The target is a DUF2283 domain-containing protein from Bdellovibrionota.

Target sequence: MKITYDKNADALYISINENADVSETEEIRPDLFIDKDKSGSLLGIEILGVSKQIPAEQLKNIKFEVA

Starting nanobody, numbered sequentially along the chain: QVQLQESGGGLVQAGGSLRLSCAASGSTSSIYTMGWYRQAPGKEREFVAGITRAGAAGYADSVKGRFTISRDNAKNTVYLQMNSLKPEDTAVYYCAVTSWRLLLLGGDNEEEYDYWGQGTQVTVSS

Predicted complex (target, then binder):
Amino acid sequence: MKITYDKNADALYISINENADVSETEEIRPDLFIDKDKSGSLLGIEILGVSKQIPAEQLKNIKFEVA
Amino acid sequence: QVQLQESGGGLVQAGGSLRLSCAASGSTSSIYTMGWYRQAPGKEREFVAGITRAGAAGYADSVKGRFTISRDNAKNTVYLQMNSLKPEDTAVYYCAVTSWRLLLLGGDNEEEYDYWGQGTQVTVSS
């Protein structure tokens, strides 16, 4: 699982399965997209307009915790 | 395999506009990011603009506010609307695509693009 932030596009991508081809990209709501394979399995999540929703300091300090 | 066909280049006076198109054919279902690069005589090829399948777009600083990238996923076609053209925009413009789902919208990411078009000449006269 890989998380990428592109400053140029102001977009965040969460890659869940990097090895499958994207068959469909669905807009869930404005600025929120999911990528699915042909069976409907989730491959990734793309979030646009990230800096308007997440302060820059939080983008630099993302924490991953397993509960 | 993916084949890329650019069109829309030509000669235009400074301050004018051109719209480039690049149609992808072949094994296009895996295309995620589409972009434009350009190369002026005697210079290295440089990033111009890129756009993801979801529509996230990025631009080189030298073209922000003047150029607009868009895409039509149903047609597998990317467009570059170039306004307020300057003589320094003179270059061969290349279309490029990648199947990688990384956000490759500029900087040092040229090597991650898998397929390239033949290029179309844009010439801006003063």

All structures and binding outcomes here were computed, and none was tested by experiment.

## Mutant 1: S30L and A56T

Relative to the starting design, the first parent, S30L with A56T was predicted to disfavor complex formation. S30 in CDR1 had grazed target D21, and A56 in CDR2 lay lightly against target A9, A11, E46 and L48. Both side chains grew, but the mutant could not be placed reliably, so crowding was only a guess.

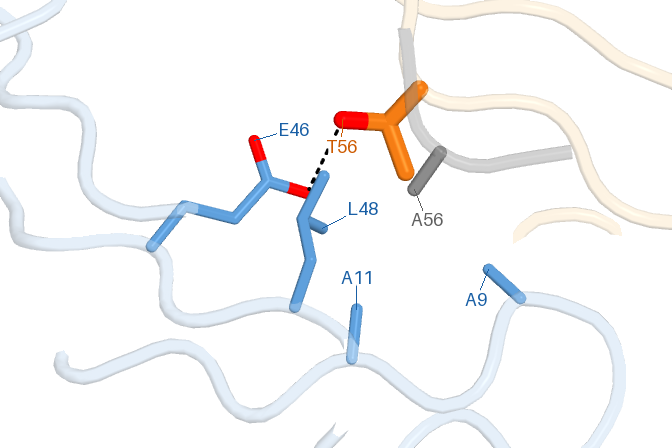
A56T beside target A9, A11, E46 and L48, with the old side chain gray, the new one orange and target residues blue. In every panel, a dashed line is a polar contact in that particular model; the description keeps to bonds found in a majority of the models.

## Mutant 2: L102F and L105Y

The L102F/L105Y mutant was a weaker predicted binder than the parent. In CDR3, L102 had brushed target T4, while L105 rested against target D6 and hydrogen-bonded to it through its own backbone. With aromatic rings at both positions, no dependable binding geometry emerged.

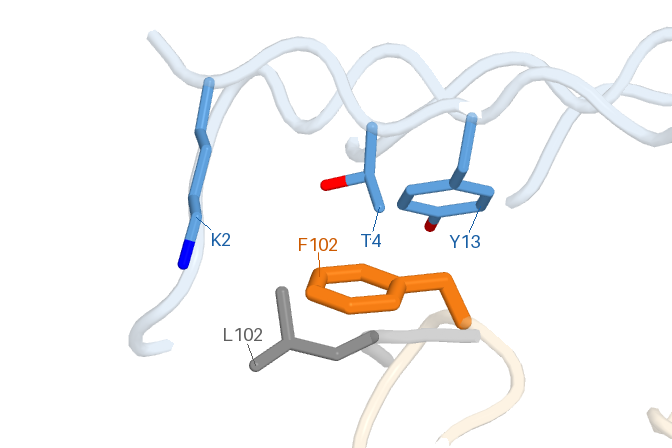
L102F, overlaid on the parent's pose, near target K2, T4 and Y13.

## Mutant 3: G58K and L103G

For modelled binding, G58K with L103G was detrimental. G58 in CDR2 had skimmed target N8 and A9, and L103 in CDR3 had skimmed target D6. Adding a long charged side chain and removing a hydrophobic one left the pose uncertain, and the two effects could not be separated.

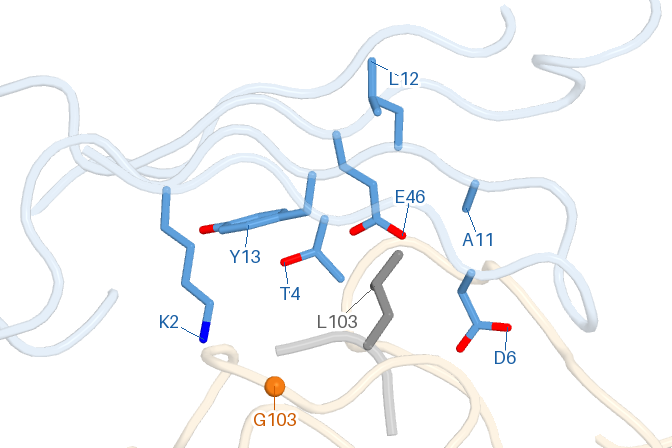
L103G, overlaid on the parent's pose, near target K2, T4, D6, A11, L12, Y13 and E46.

## Mutant 4: R53H

Compared with the parent, R53H appeared to disfavor the computed complex. R53 in CDR2 had lain against target V22 and T25 and hydrogen-bonded to T25. The mutant had no trustworthy pose; the shorter histidine probably could not match arginine's combination of reach and packing.

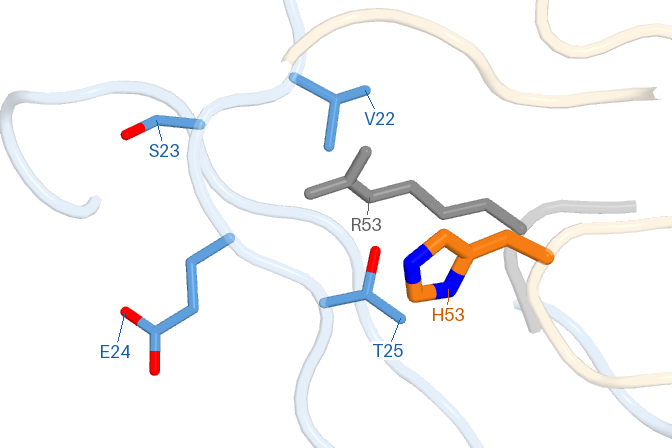
R53H near target V22, S23, E24 and T25.

## Mutant 5: L102N and L104I

Set against the parent, L102N/L104I was a stronger predicted binder. Where L102 had only brushed target T4, N102 nestled against target K2 and T4 and hydrogen-bonded to T4, a natural pairing of amide and hydroxyl. I104 also sat more firmly against target D6 than leucine had. Binder R101 exchanged a hydrogen bond to the backbone of target L43 for one to target S15. Either substitution could have driven the gain, and both entered the new parent.

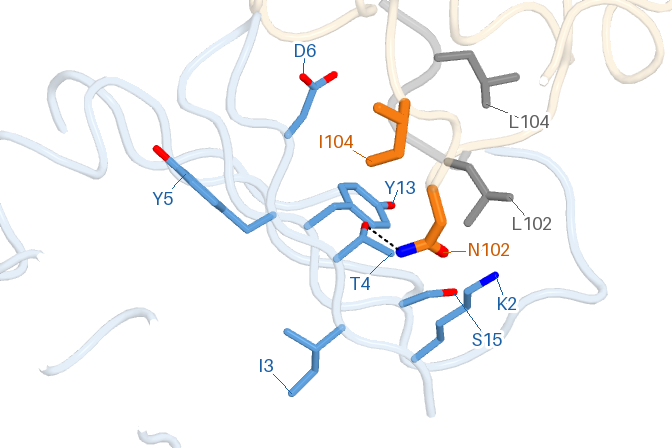
L102N and L104I near target K2, I3, T4, Y5, D6, Y13 and S15.

## Mutant 6: G58F and N102R

As far as predicted binding went, G58F with N102R was strongly detrimental. The first put a ring where glycine had skimmed target N8 and A9; the second replaced the amide bonded to target T4 with a positive charge near target K2. Crowding and repulsion were both plausible, but no reliable pose was available to check them.

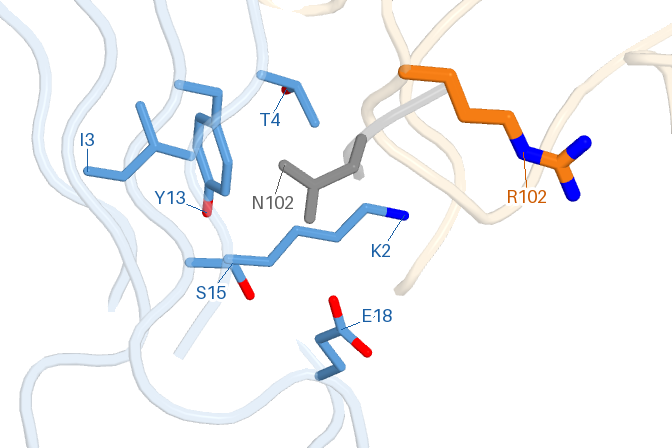
N102R near target K2, I3, T4, Y13, S15 and E18.

## Mutant 7: R53H and Y59H

Relative to the parent, R53H with Y59H was predicted to disfavor association. H53 kept the hydrogen bond to target T25 but lost arginine's packing against target V22 and T25 and its bond to the backbone of target S23. H59 in CDR2 preserved tyrosine's backbone hydrogen bond to target N8. Elsewhere, binder T52 lost packing against target E46, and binder L105 a backbone bond to N8. Since R53H had also fared worse alone, it was the likelier cause.

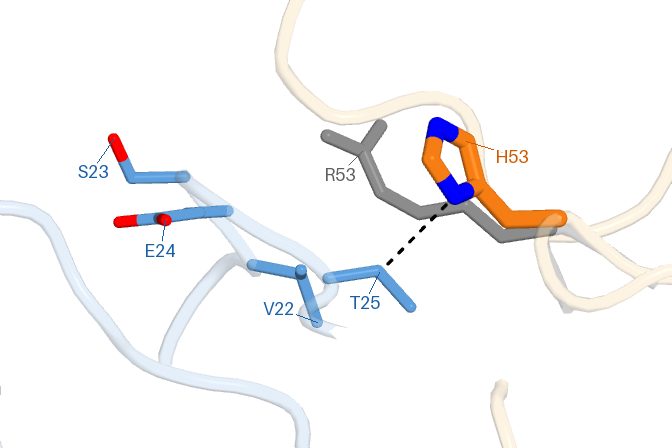
R53H near target V22, S23, E24 and T25.

## Mutant 8: T52I and Y59F

The T52I/Y59F mutant was a much weaker modelled binder than the parent. Each substitution removed a hydroxyl. T52 in CDR2 had touched and hydrogen-bonded to target E46, whereas Y59 bonded to target N8 through its backbone. Isoleucine offers a carboxylate no donor, which made it a suspect, although the mutant's placement was too uncertain to confirm this.

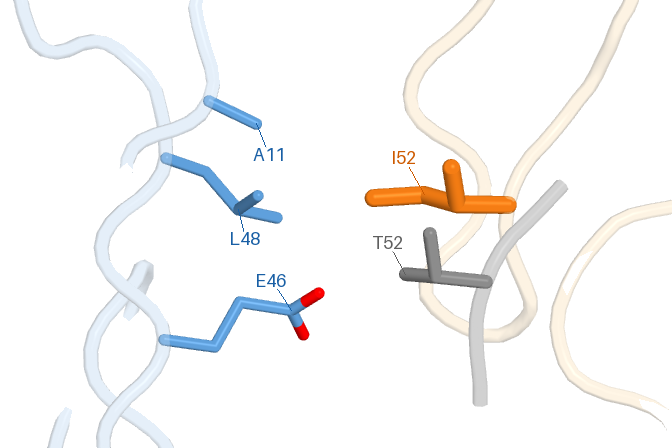
T52I near target A11, E46 and L48.

## Mutant 9: L103F

L103F was detrimental to predicted binding. Phenylalanine, like leucine, only grazed target D6. Binder I104 gained contact with target T4, but binder Y32 and T52 lost packing against target Y13 and E46, respectively, and binder R101 lost its bond to target S15. The ring may have unsettled its surroundings while adding little itself.

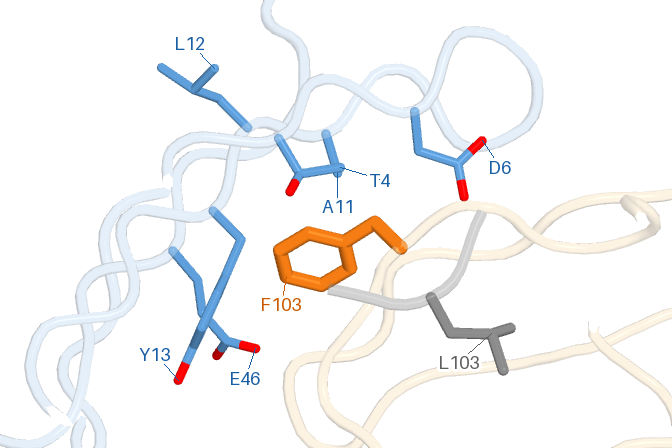
L103F near target T4, D6, A11, L12, Y13 and E46.

## Mutant 10: T52R

Compared with the parent, T52R seemed to favor the computed complex. Arginine kept the contact with target E46 and turned threonine's hydrogen bond into a salt bridge, while binder A56 settled against target L48. The charge pairing apparently outweighed the loss of binder Y32's bond to E46, A54's packing against E46 and L105's backbone bond to target N8. T52R was carried forward.

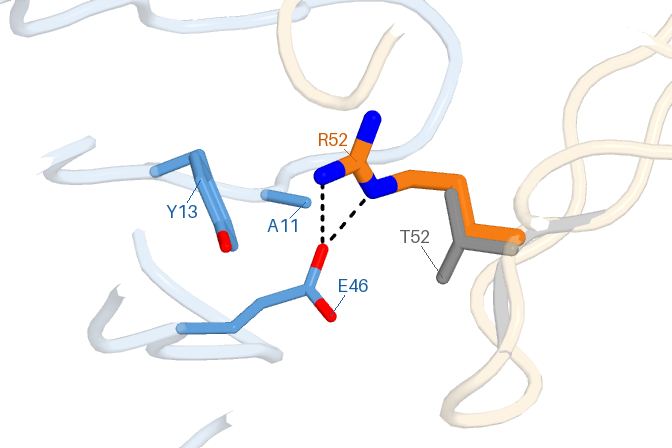
T52R near target A11, Y13 and E46.

## Mutant 11: W100E and G106S

W100E/G106S, both in CDR3, gave a stronger predicted binder than the parent. Tryptophan had scarcely met target K2, whereas glutamate formed a salt bridge with it. S106 brushed target N8, where glycine had made no lasting contact. Binder S29 gained a hydrogen bond to target D21, and binder A54 and R101 gained packing against target E46 and E18. Binder A56 lost its contact with target L48, and R101 its bond to target Y13. The salt bridge was a plausible explanation, though it was not tested alone, and both substitutions were kept.

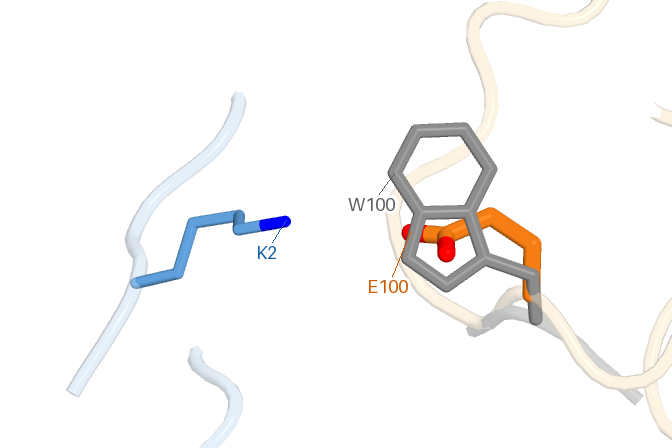
W100E near target K2.

## Mutant 12: L105R

For modelled binding, L105R was highly detrimental. Arginine might seem suited to target D6, but it made only glancing contact, and the backbone hydrogen bond that L105 had made to D6 disappeared. Binder S29 and R101 also lost their bonds to target D21 and S15. Backbone placement apparently mattered more here than an opposite charge.

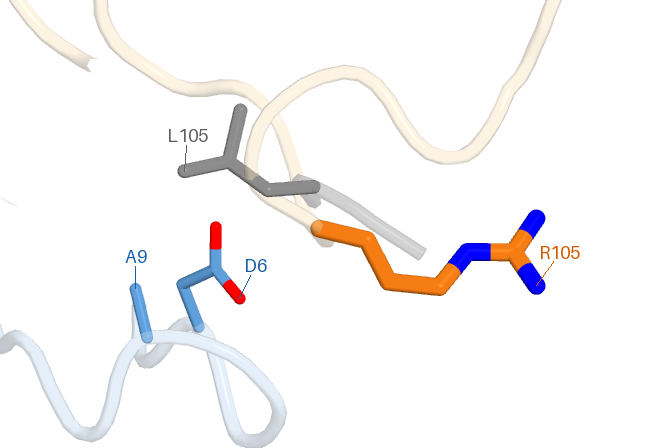
L105R near target D6 and A9.

## Mutant 13: N102F

Relative to the parent, N102F was predicted to disfavor complex formation sharply. The ring spread over target K2, Y13, S15 and E18 but gave up asparagine's packing and hydrogen bond with target T4. Binder Y32 also lost its packing against Y13, and binder S29 its bond to target D21. Broader contact, and new hydrogen bonds from binder R101 and L105, seemingly could not replace the specific polar fit.

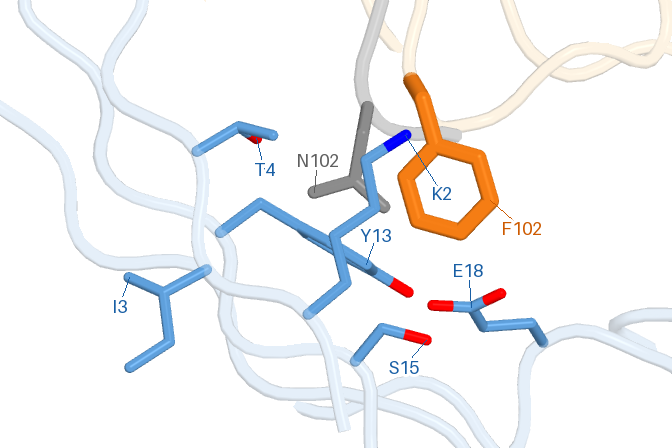
N102F near target K2, I3, T4, Y13, S15 and E18.

## Mutant 14: N102V and S106H

The N102V/S106H mutant was a far weaker predicted binder than the parent. V102 leaned against target Y13, abandoning target K2 and T4, while H106 pressed closer to target N8 than serine had. Binder Y32 again lost its packing against Y13. The resemblance to N102F suggested that losing the amide was costly, though S106H may have contributed.

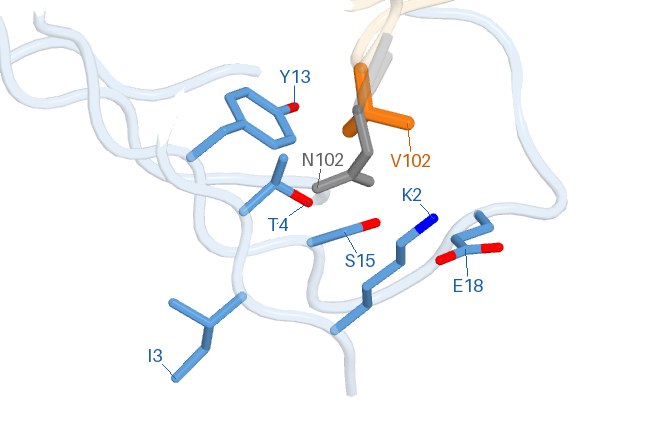
N102V near target K2, I3, T4, Y13, S15 and E18.

## Mutant 15: Y32K and R52G

Y32K with R52G was severely detrimental to computed binding. Y32 in CDR1 had lain against target Y13, V22 and D35 and hydrogen-bonded to D35; lysine managed only a bond to the backbone of target E18. G52 lost the salt bridge to target E46 and made no stable contact. Binder R101 also lost its hold on target Y13 and S15. Either substitution could have accounted for the decline.

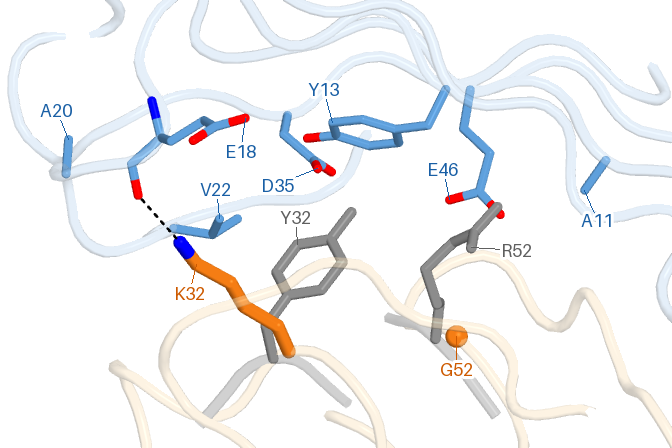
Y32K and R52G near target A11, Y13, E18, A20, V22, D35 and E46.

## Mutant 16: I104G

Compared with the parent, I104G was predicted to disfavor the complex greatly. Isoleucine had covered target T4 and D6, whereas glycine just grazed D6. Binder R52 gained a salt bridge to D6, but binder R101 lost packing against target E18. Removing the branched side chain probably cost surface contact and may have loosened CDR3.

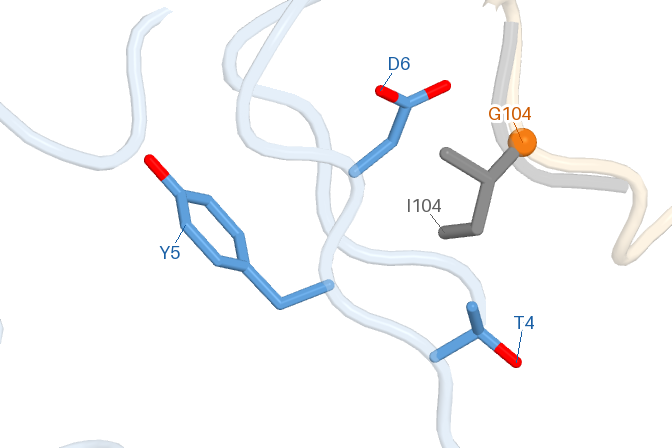
I104G near target T4, Y5 and D6.

## What the predictions favor

The best design was mutant 11, carrying T52R, W100E, L102N, L104I and G106S. Its interface was modelled with confidence, and its predicted binding was far better than the starting design's.

Final sequence: QVQLQESGGGLVQAGGSLRLSCAASGSTSSIYTMGWYRQAPGKEREFVAGIRRAGAAGYADSVKGRFTISRDNAKNTVYLQMNSLKPEDTAVYYCAVTSERNLILSGDNEEEYDYWGQGTQVTVSS

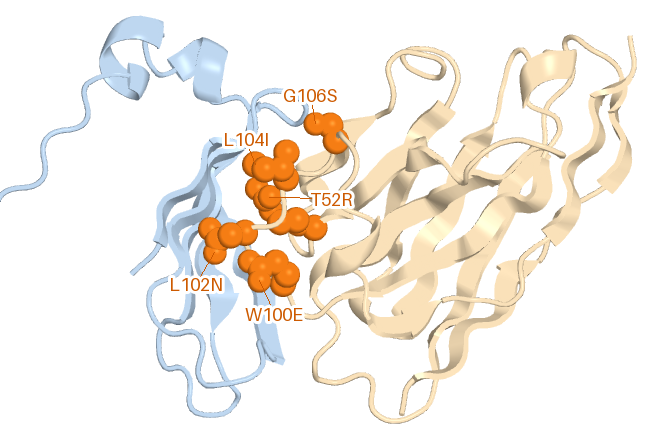
The final complex, with the target pale blue, the binder pale orange and side chains that differ from the start as orange spheres.

In CDR1 and CDR2, the predictions favored keeping tyrosine at 32 against target Y13, V22 and D35, with arginine at 52 for target E46 and at 53 for target V22, S23 and T25. Binder S29, A54 and Y59 added contacts with target D21, F33 and N8, respectively.

In CDR3, they favored an acid at 100 facing target K2, a small amide at 102 for target T4, a branched hydrophobic side chain at 104 over target T4 and D6, and leucine at 105 with its backbone bonded to D6. Binder R101, never varied, spanned target Y13, S15, N17, E18 and V22. Support for Y32 and E100 came only from paired substitutions and their contacts.

The clearest things to avoid, by these predictions, were histidine at 53, phenylalanine at 102 or 103, glycine at 104 and arginine at 105. Matched polar partners and preserved packing generally fared better than added bulk.